Mutating a nanobody against a peptidase S24/S26 domain protein

The target is the Peptidase S24/S26A/S26B/S26C domain-containing protein from the Rhizobium/Agrobacterium group.

Target sequence: MTNLFPVPSTDKVFSNRFRIHPVEGDHMEPGLSERRDYVLLMPVQTYCCEGIYLFDLVPGGRGTLLRVQNILGGKVLLKSDNPAYSTERIMTRAEFEEVVLAYVVADIKVRDVMVLQQLCQDS

Starting nanobody binder, numbered sequentially along the chain: DVQLQESGGGLVQAGGSLRLSCAASGSVSDFLSMGWWRQAPGKEREFVARIKFGEETYLADSVKGRFTISIDSAENTLALQMNRLKPEDTAVYYCFARLNGLYWGQGTQVTVSS

In silico complex, binder last:
């Protein structure tokens, strides 16, 4: 397929650093819903700041979105926003780096679900 | 959808080597992760290796030092180099990839004989 727009040179909004990803699972409900919400992901290799990250906790399994907080001792705390989950998970930075895939840069407010879903399926 | 196709499996003597490849319908450099699982007869699937963002690699303890996972950008494939193979490595090897979802190949048989 021919790209009808110029390929971005570098450091532009269309860099390959960003991905639109559907919300998978219900760990971040009610704020992020699996059925309708998307997130803008930035792939990361390390902890950069408190926020929401995508994890590969079971390699080859579904990705998990969890809220991450910095805690004492060079560790991080992983939590669900969904009150149905009470489990908290503490990791060292090294353990975090093994399982982290991406940082959530933005929640995506969808105007046309059908068009967005078609784009995600085609990718 | 992403489609994945494994190749390179076969029969090899213990101590030998094989190189598995996984071709993808999309650019392998765009995936959040790719990797391999395997399943021996009568056993549960087990993780073998993954590579994140085409860079960082993670291997199961049972294969560390013997297997290497890599991206071949020129061929647009994920590779698993398997050295010093043991009969215990006999399994169907499955490629996986994550982009906007999780995708699996159909598997390739590796058989290691004494």
């Amino acid at each position: 397929m021919t790209n009808l727009f110029p390929v971005p040179s570098t450091d532009k909004v269309f860099s390959n650093r960003f991905r639109i990803h559907p919300v998978e699972g219900d760990h971040m409900e009610p704020g992020l819903s699996e059925r309708r919400d998307y997130v803008l992901l930035m792939p990361v290799q390390t902890y950069c700041c408190e926020g929401i990250y995508l994890f590969d906790l079971v390699p080859g399994g579904r990705g998990t979105l969890l809220r991450v907080q910095n805690i004492l001792g060079g560790k991080v705390l992983l939590k669900s926003d969904n009150p149905a989950y009470s489990t908290e998970r503490i990791m060292t930075r090294a353990e975090f780096e093994e399982v982290v895939l991406a940082y959530v840069v933005a929640d995506i407010k969808v105007r046309d679900v059908m068009v967005l879903q078609q784009l995600c399926q085609d990718s | 959808d992403v489609q994945l196709q494994e190749s390179g499996g076969g029969l090899v003597q213990a101590g030998g080597s094989l190189r598995l490849s996984c071709a993808a319908s999309g650019s392998v450099s765009d995936f959040l992760s790719m990797g391999w699982w395997r399943q021996a007869p009568g056993k549960e699937r087990e993780f073998v290796a993954r590579i994140k963002f085409g860079e960082e690699t993670y291997l199961a303890d049972s294969v560390k030092g013997r297997f290497t996972i890599s991206i071949d950008s020129a061929e647009n494939t994920l590779a698993l180099q398997m050295n010093r193979l043991k009969p215990e490595d006999t399994a169907v090897y499955y490629c996986f990839a994550r982009l906007n979802g999780l995708y699996w190949g159909q598997g390739t048989q590796v058989t290691v004989s004494s």

All structures and outcomes here are computed predictions, plausible but unconfirmed by measurement.

Problem: Binder Y58 rests against target E98, while binder E56 grazes target Q45 and E97, and binder G101 grazes target H21 and E24. What does E56S+Y58E+G101R do?

Solution: Computed binding goes down sharply, and no reliable pose emerges. A glutamate beside target E98 may be repelled, though the other mutations could contribute. The starting design remains the parent sequence.

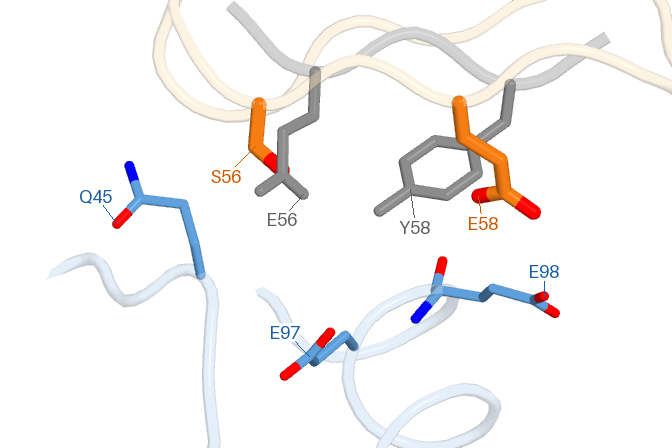
Binder Y58E+E56S near target Q45, E97 and E98, with old side chains gray, new ones orange and target residues blue. The close-ups each come from a single predicted structure, whose polar contacts are dashed; the text follows the consensus of the predictions, so the two can differ.

Problem: Binder L32 in CDR1 lies against target P43, and binder L102 in CDR3 against target G60 and G61. How does L32V+L102M fare?

Solution: The calculation strongly disfavors it and cannot place the binder with confidence. Both mutations keep a hydrophobic side chain, so shape may matter: valine might be too short to reach P43.

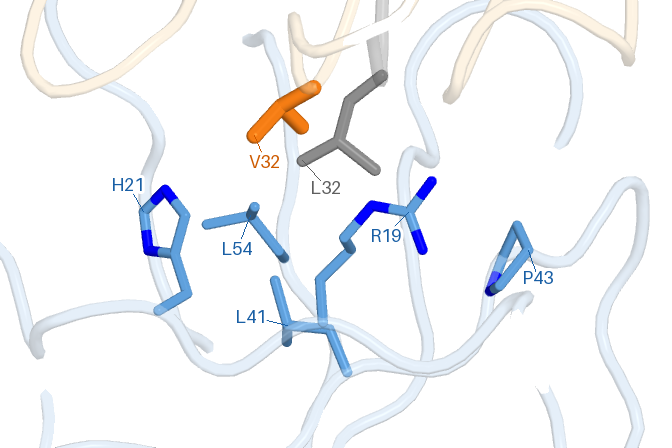
Binder L32V near target L41, P43 and L54.

Problem: In CDR2, binder F53 covers target P43, V44, Q45 and L101. In CDR3, R98 forms a salt bridge with target E24 and a hydrogen bond to the target's G61 backbone, while N100 bonds to its C120 backbone. What follows from F53Y+R98K+N100T?

Solution: This variant is predicted to be very damaging, leaving no dependable complex. Lysine keeps the charge but may not reproduce arginine's hydrogen bonds, although its effect is not isolated.

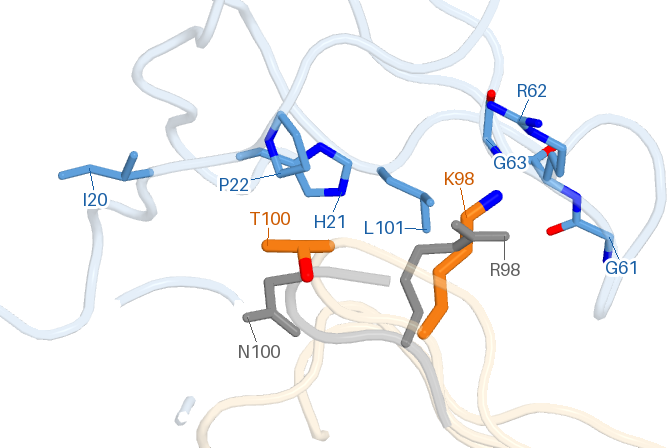
Binder R98K+N100T overlaid on the parent's pose, near target H21, G61 and R62.

Problem: Binder F53 and R98 have those same contacts, and E56 in CDR2 only brushes target Q45 and E97. What does F53Y+E56T+R98Y do?

Solution: Computed binding goes up, and this variant becomes the parent sequence. Binder Y98 hydrogen-bonds to target H21, E24 and the G63 backbone, and nestles against H21, L54, R62, G63 and L101. Binder Y53 lies on target P43 and Q45, T56 grazes target E98, and binder W37 shifts from target P59 to G60. The gain probably comes from Y98 combining ring packing with polar bonds, though three mutations arrive together.

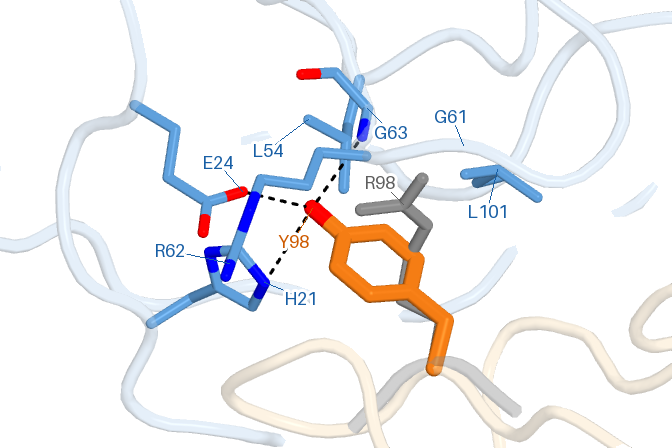
Binder R98Y among target H21, E24, L54, R62, G63 and L101.

Problem: Binder T56 hardly reaches target E98, and framework residue F96 sits against target G60. What is the effect of T56R+F96S?

Solution: The pair is strongly disfavored by the calculation, with no trustworthy pose. Glycine leaves its backbone exposed to a flat ring, and serine probably cannot replace that cover.

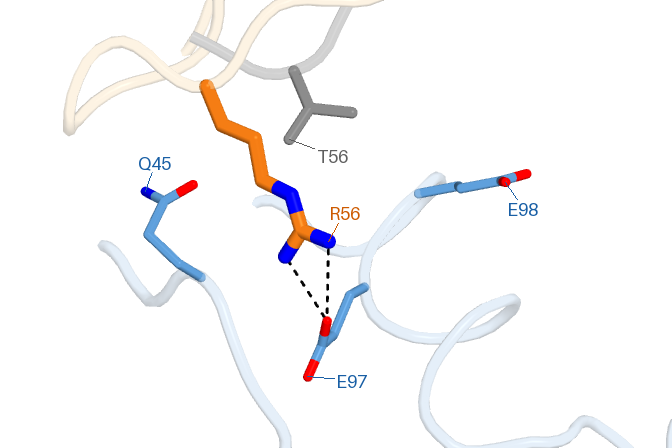
Binder T56R near target Q45, E97 and E98.

Problem: Binder D30 in CDR1 holds target R19 through a backbone hydrogen bond and a salt bridge, while binder Y53 lies on target P43 and Q45. How does D30E+Y53N compare?

Solution: It is predicted to be tolerated, with essentially no change, and the parent sequence stays. Binder E30 keeps the backbone bond but loses the salt bridge. Binder N53 touches target Q45 and bonds to the V44 backbone, which may offset the lost contacts.

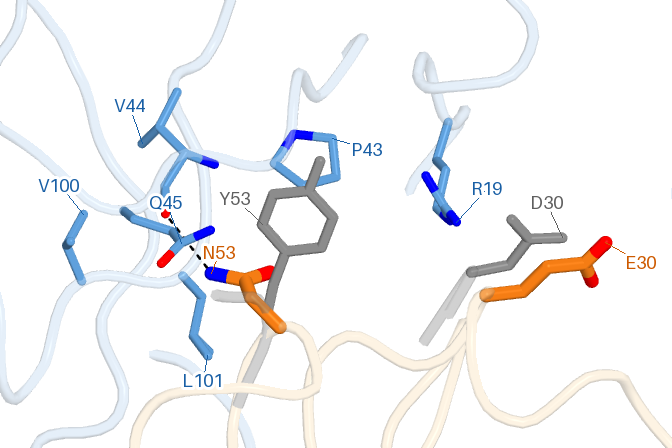
Binder Y53N+D30E with target R19, P43, V44 and Q45.

Problem: Binder V28 in CDR1 has no lasting target contact, Y53 meets target P43 and Q45, and Y98 sits among target H21, E24 and G63. What does V28I+Y53F+Y98R do?

Solution: Computed binding goes down. Binder I28 still makes no stable contact, while F53 and R98 recover their original ones, including the salt bridge to target E24. This suggests that tyrosine's broad packing at position 98 is worth more than the charge pair.

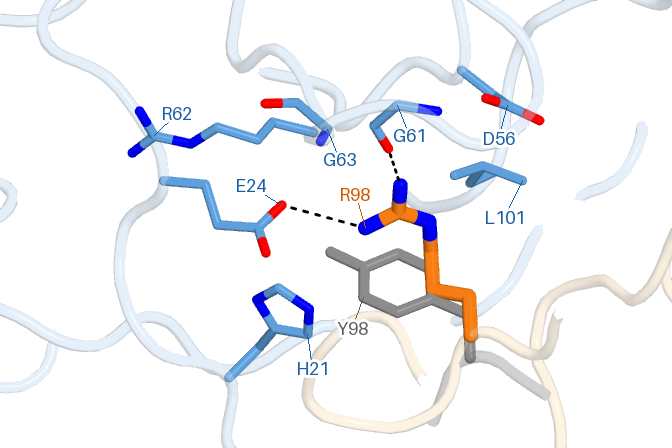
Binder Y98R near target H21, E24, G61 and G63.

Problem: Binder L102 leans on target G61 and R62, and binder Y53 on target P43 and Q45. What happens with Y53Q+L102R?

Solution: The mutations are predicted to be highly damaging, and the binder's placement becomes uncertain. Repulsion between the new arginine and target R62 is one possible cause.

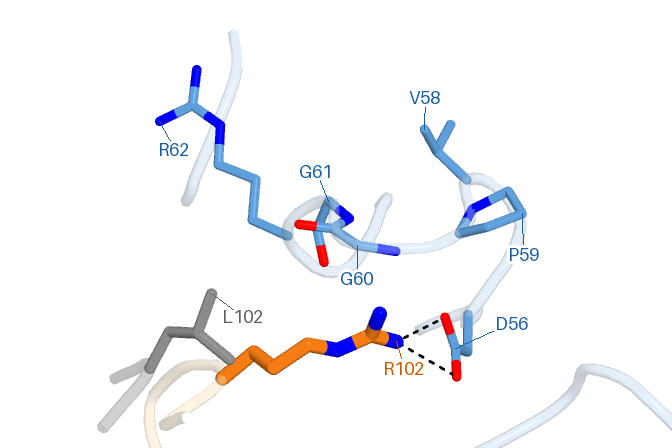
Binder L102R beside target G60, G61 and R62.

Problem: Binder K52 in CDR2 bonds to the backbones of target E97 and V100 and runs along E98 to L101. Binder F96 covers target G60, and binder L99 makes a backbone hydrogen bond to target H21. How does K52R+F96Y+L99F fare?

Solution: Computed binding drops steeply, and no convincing pose remains. All three side chains grow, so crowding is plausible, but there are no contacts to show where.

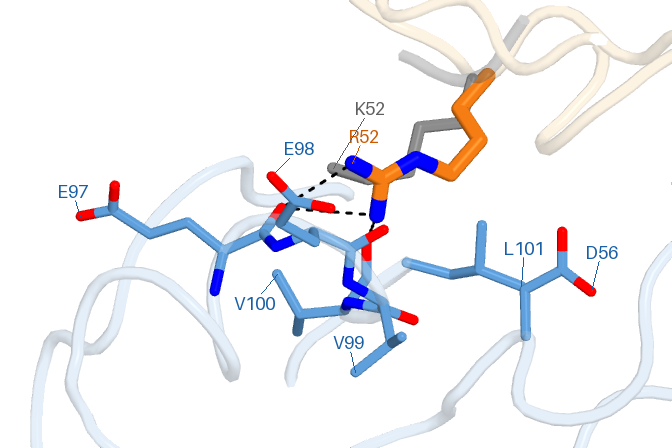
Binder K52R near target E97, E98, V100 and L101.

Problem: Binder R50 in CDR2 pairs with target D56 and bonds to the E98 backbone. Binder D30 pairs with target R19, and Y98 fills the site around target H21. What does D30Y+R50L+Y98H do?

Solution: The calculation heavily disfavors it. Binder Y30 keeps the backbone bond and rests on target R19, L50 only skims target D56, P59 and G60, and H98 retains just the bond to target E24. Losing the salt bridges along with the packing at position 98 probably explains the drop.

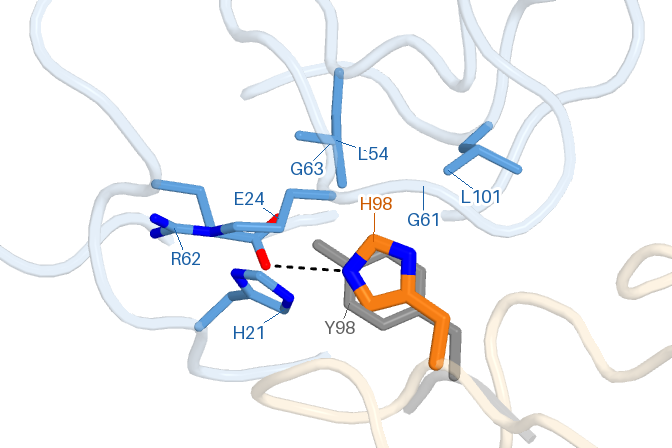
Binder Y98H with target H21, E24, R62 and G63.

Problem: Binder K52 bonds to the target backbone at E97 and V100, and its neighbor Y53 touches target P43 and Q45. What comes of K52I+Y53W?

Solution: Severe damage is predicted, with no reliable bound arrangement. Isoleucine cannot donate lysine's side-chain hydrogen bonds, a likely cost, and tryptophan may also be too bulky.

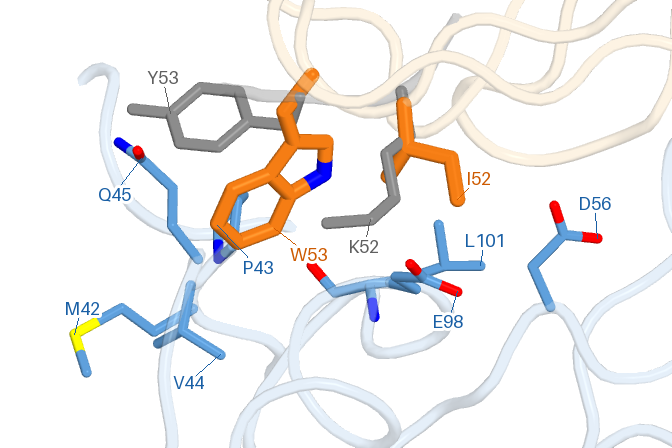
Binder Y53W+K52I overlaid on the parent's pose, near target P43, Q45, E98 and L101.

Problem: Binder S33 in CDR1 lightly touches target L101, and binder Y58 in CDR2 now rests on target P59. How does S33A+Y58L compare?

Solution: It is favored by the calculation and becomes the parent sequence. Binder L58 stays on target P59, and A33 has no persistent contact. Elsewhere, binder S29 gains a backbone-to-backbone bond with target S15, binder I51 meets target F14, and binder D30 moves its salt bridge from target R19 to R17. Binder L102 loses target R62. The smaller side chains may let the loops settle against this stretch of the target, since their own contacts do not explain the gain.

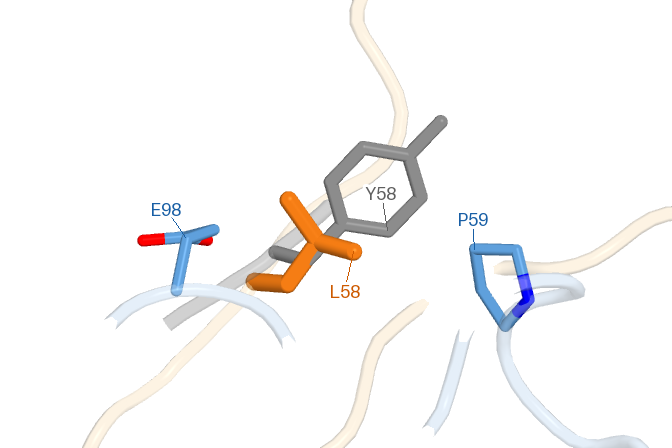
Binder Y58L beside target P59 and E98.

Problem: Binder A33 has no steady partner, E55 in CDR2 touches target V13 and bonds to its backbone, and L102 lies on target G61. What does A33S+E55G+L102T do?

Solution: Computed binding goes down. Binder S33 grazes target F14 and L101, T102 bonds to the target's G61 backbone, and G55 loses hold of target V13. Binder K52 and L58 also lose their packing on target V99 and P59, respectively. These losses seem to outweigh the new bond.

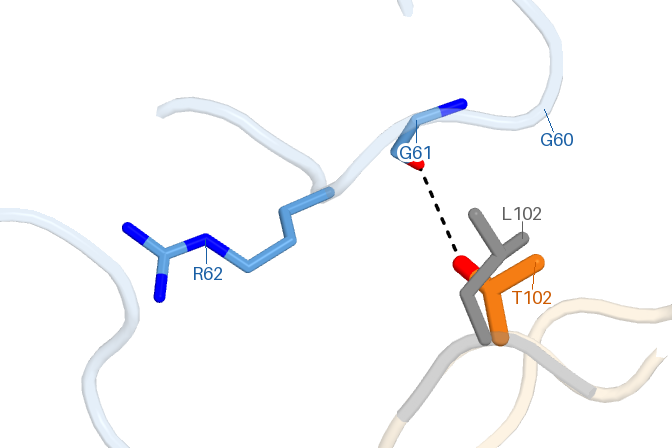
Binder L102T beside target G60, G61 and R62.

Problem: Binder F96 covers target G60, Y98 engages target H21, E24, R62, G63 and L101, and N100 skims target H21, P22, E24 and C120. What follows from F96V+Y98D+N100V?

Solution: The variant is strongly disfavored by the calculation and yields no credible pose. Removing both rings probably strips away packing, and aspartate may repel target E24.

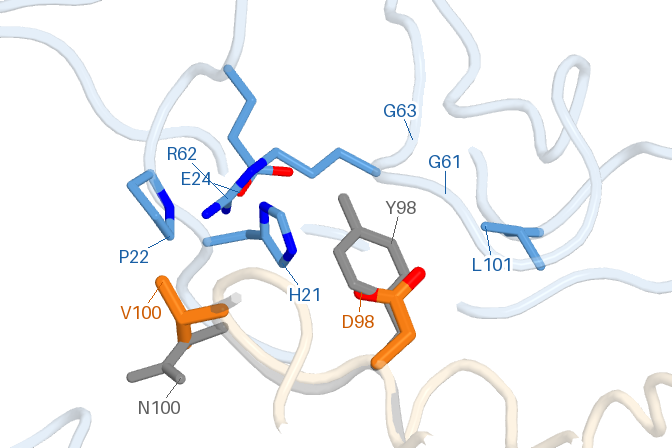
Binder Y98D+N100V overlaid on the parent's pose, near target H21, P22 and E24.

Problem: Binder D30 pairs with target R17 and makes a backbone bond to R19, while binder F96 and L102 cover target G60 and G61. How does D30T+F96Q+L102I fare?

Solution: It is predicted to be very damaging. Binder T30 keeps only the backbone bond, Q96 scarcely reaches target G60, and I102 contacts target G61 and R62. Binder S29 and I51 lose target S15 and F14. The missing charge and ring are the likeliest causes.

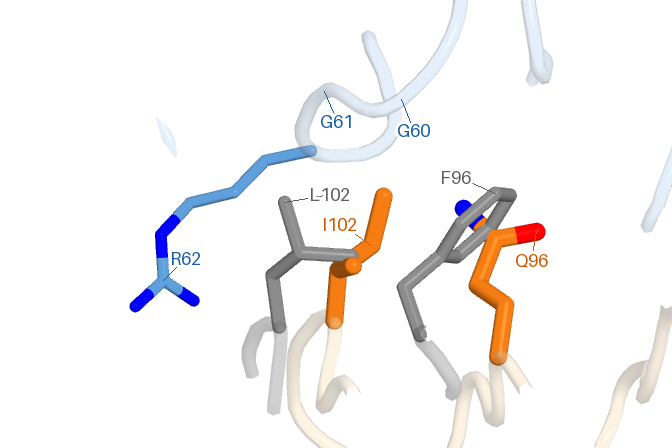
Binder L102I+F96Q with target G60, G61 and R62.

Problem: Binder S29 shares a backbone bond with target S15, E55 holds target V13, and Y98 occupies the site by target H21 and E24. What does S29N+E55S+Y98T do?

Solution: Computed binding falls a long way. The pose shifts, binder N29 only grazes target R19, and neither S55 nor T98 keeps a stable contact. Shortening these side chains probably releases separate anchors at once.

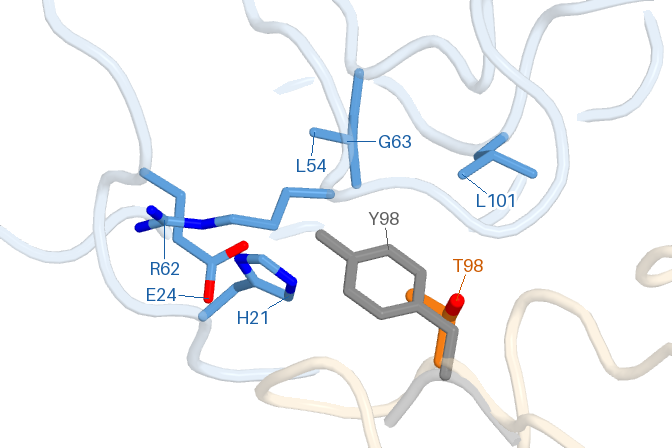
Binder Y98T near target H21, E24, G63 and L101.

Problem: Binder E55 bonds to the backbone of target V13, and binder L102 rests on target G61. What is the effect of E55G+L102D?

Solution: The calculation disfavors the pair. Binder G55 just brushes target V13, and D102 just brushes target R62, forming no salt bridge. Binder M34 and I51 gain contacts with target F14 and V13, respectively, apparently too little to compensate.

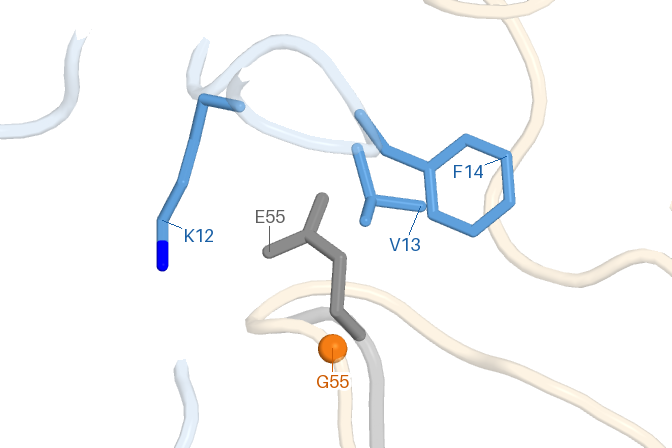
Binder E55G near target K12, V13 and F14.

The best design carries S33A+F53Y+E56T+Y58L+R98Y, and the calculation strongly favors it over the start, with a confidently modelled interface.

Final sequence: DVQLQESGGGLVQAGGSLRLSCAASGSVSDFLAMGWWRQAPGKEREFVARIKYGETTLLADSVKGRFTISIDSAENTLALQMNRLKPEDTAVYYCFAYLNGLYWGQGTQVTVSS

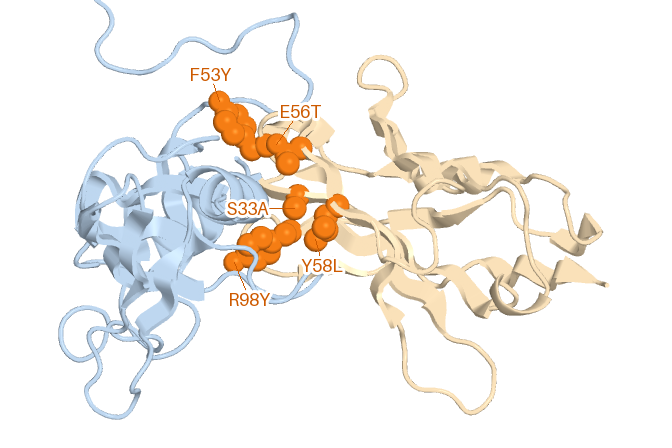
The final complex, with the target pale blue, the binder pale orange and side chains that differ from the start as orange spheres.

Against this target, the predictions favor tyrosine at binder position 98, where it can pack among target H21, R62, G63 and L101 while hydrogen-bonding to E24. They also favor hydrophobic cover for the target's P59 to G61 loop, supplied by binder W37, F47, L58, F96 and L102. Charged binder residues hold the surrounding sites: R50 pairs with target D56, K52 bonds to the target backbone at E97 and V100, D30 pairs with target R17, and E55 reaches the backbone of target V13. Binder Y53 spans target F14 to N16 and P43 to Q45, although asparagine is tolerated there in an earlier parent. Alanine at 33 and leucine at 58 are favored together.

The predictions argue against smaller residues at binder position 98, replacing F96 or K52, shortening E55, or putting a charge at 102. Even conservative mutations appear in strongly disfavored variants. Because every variant combines mutations, these preferences for single positions remain inferences.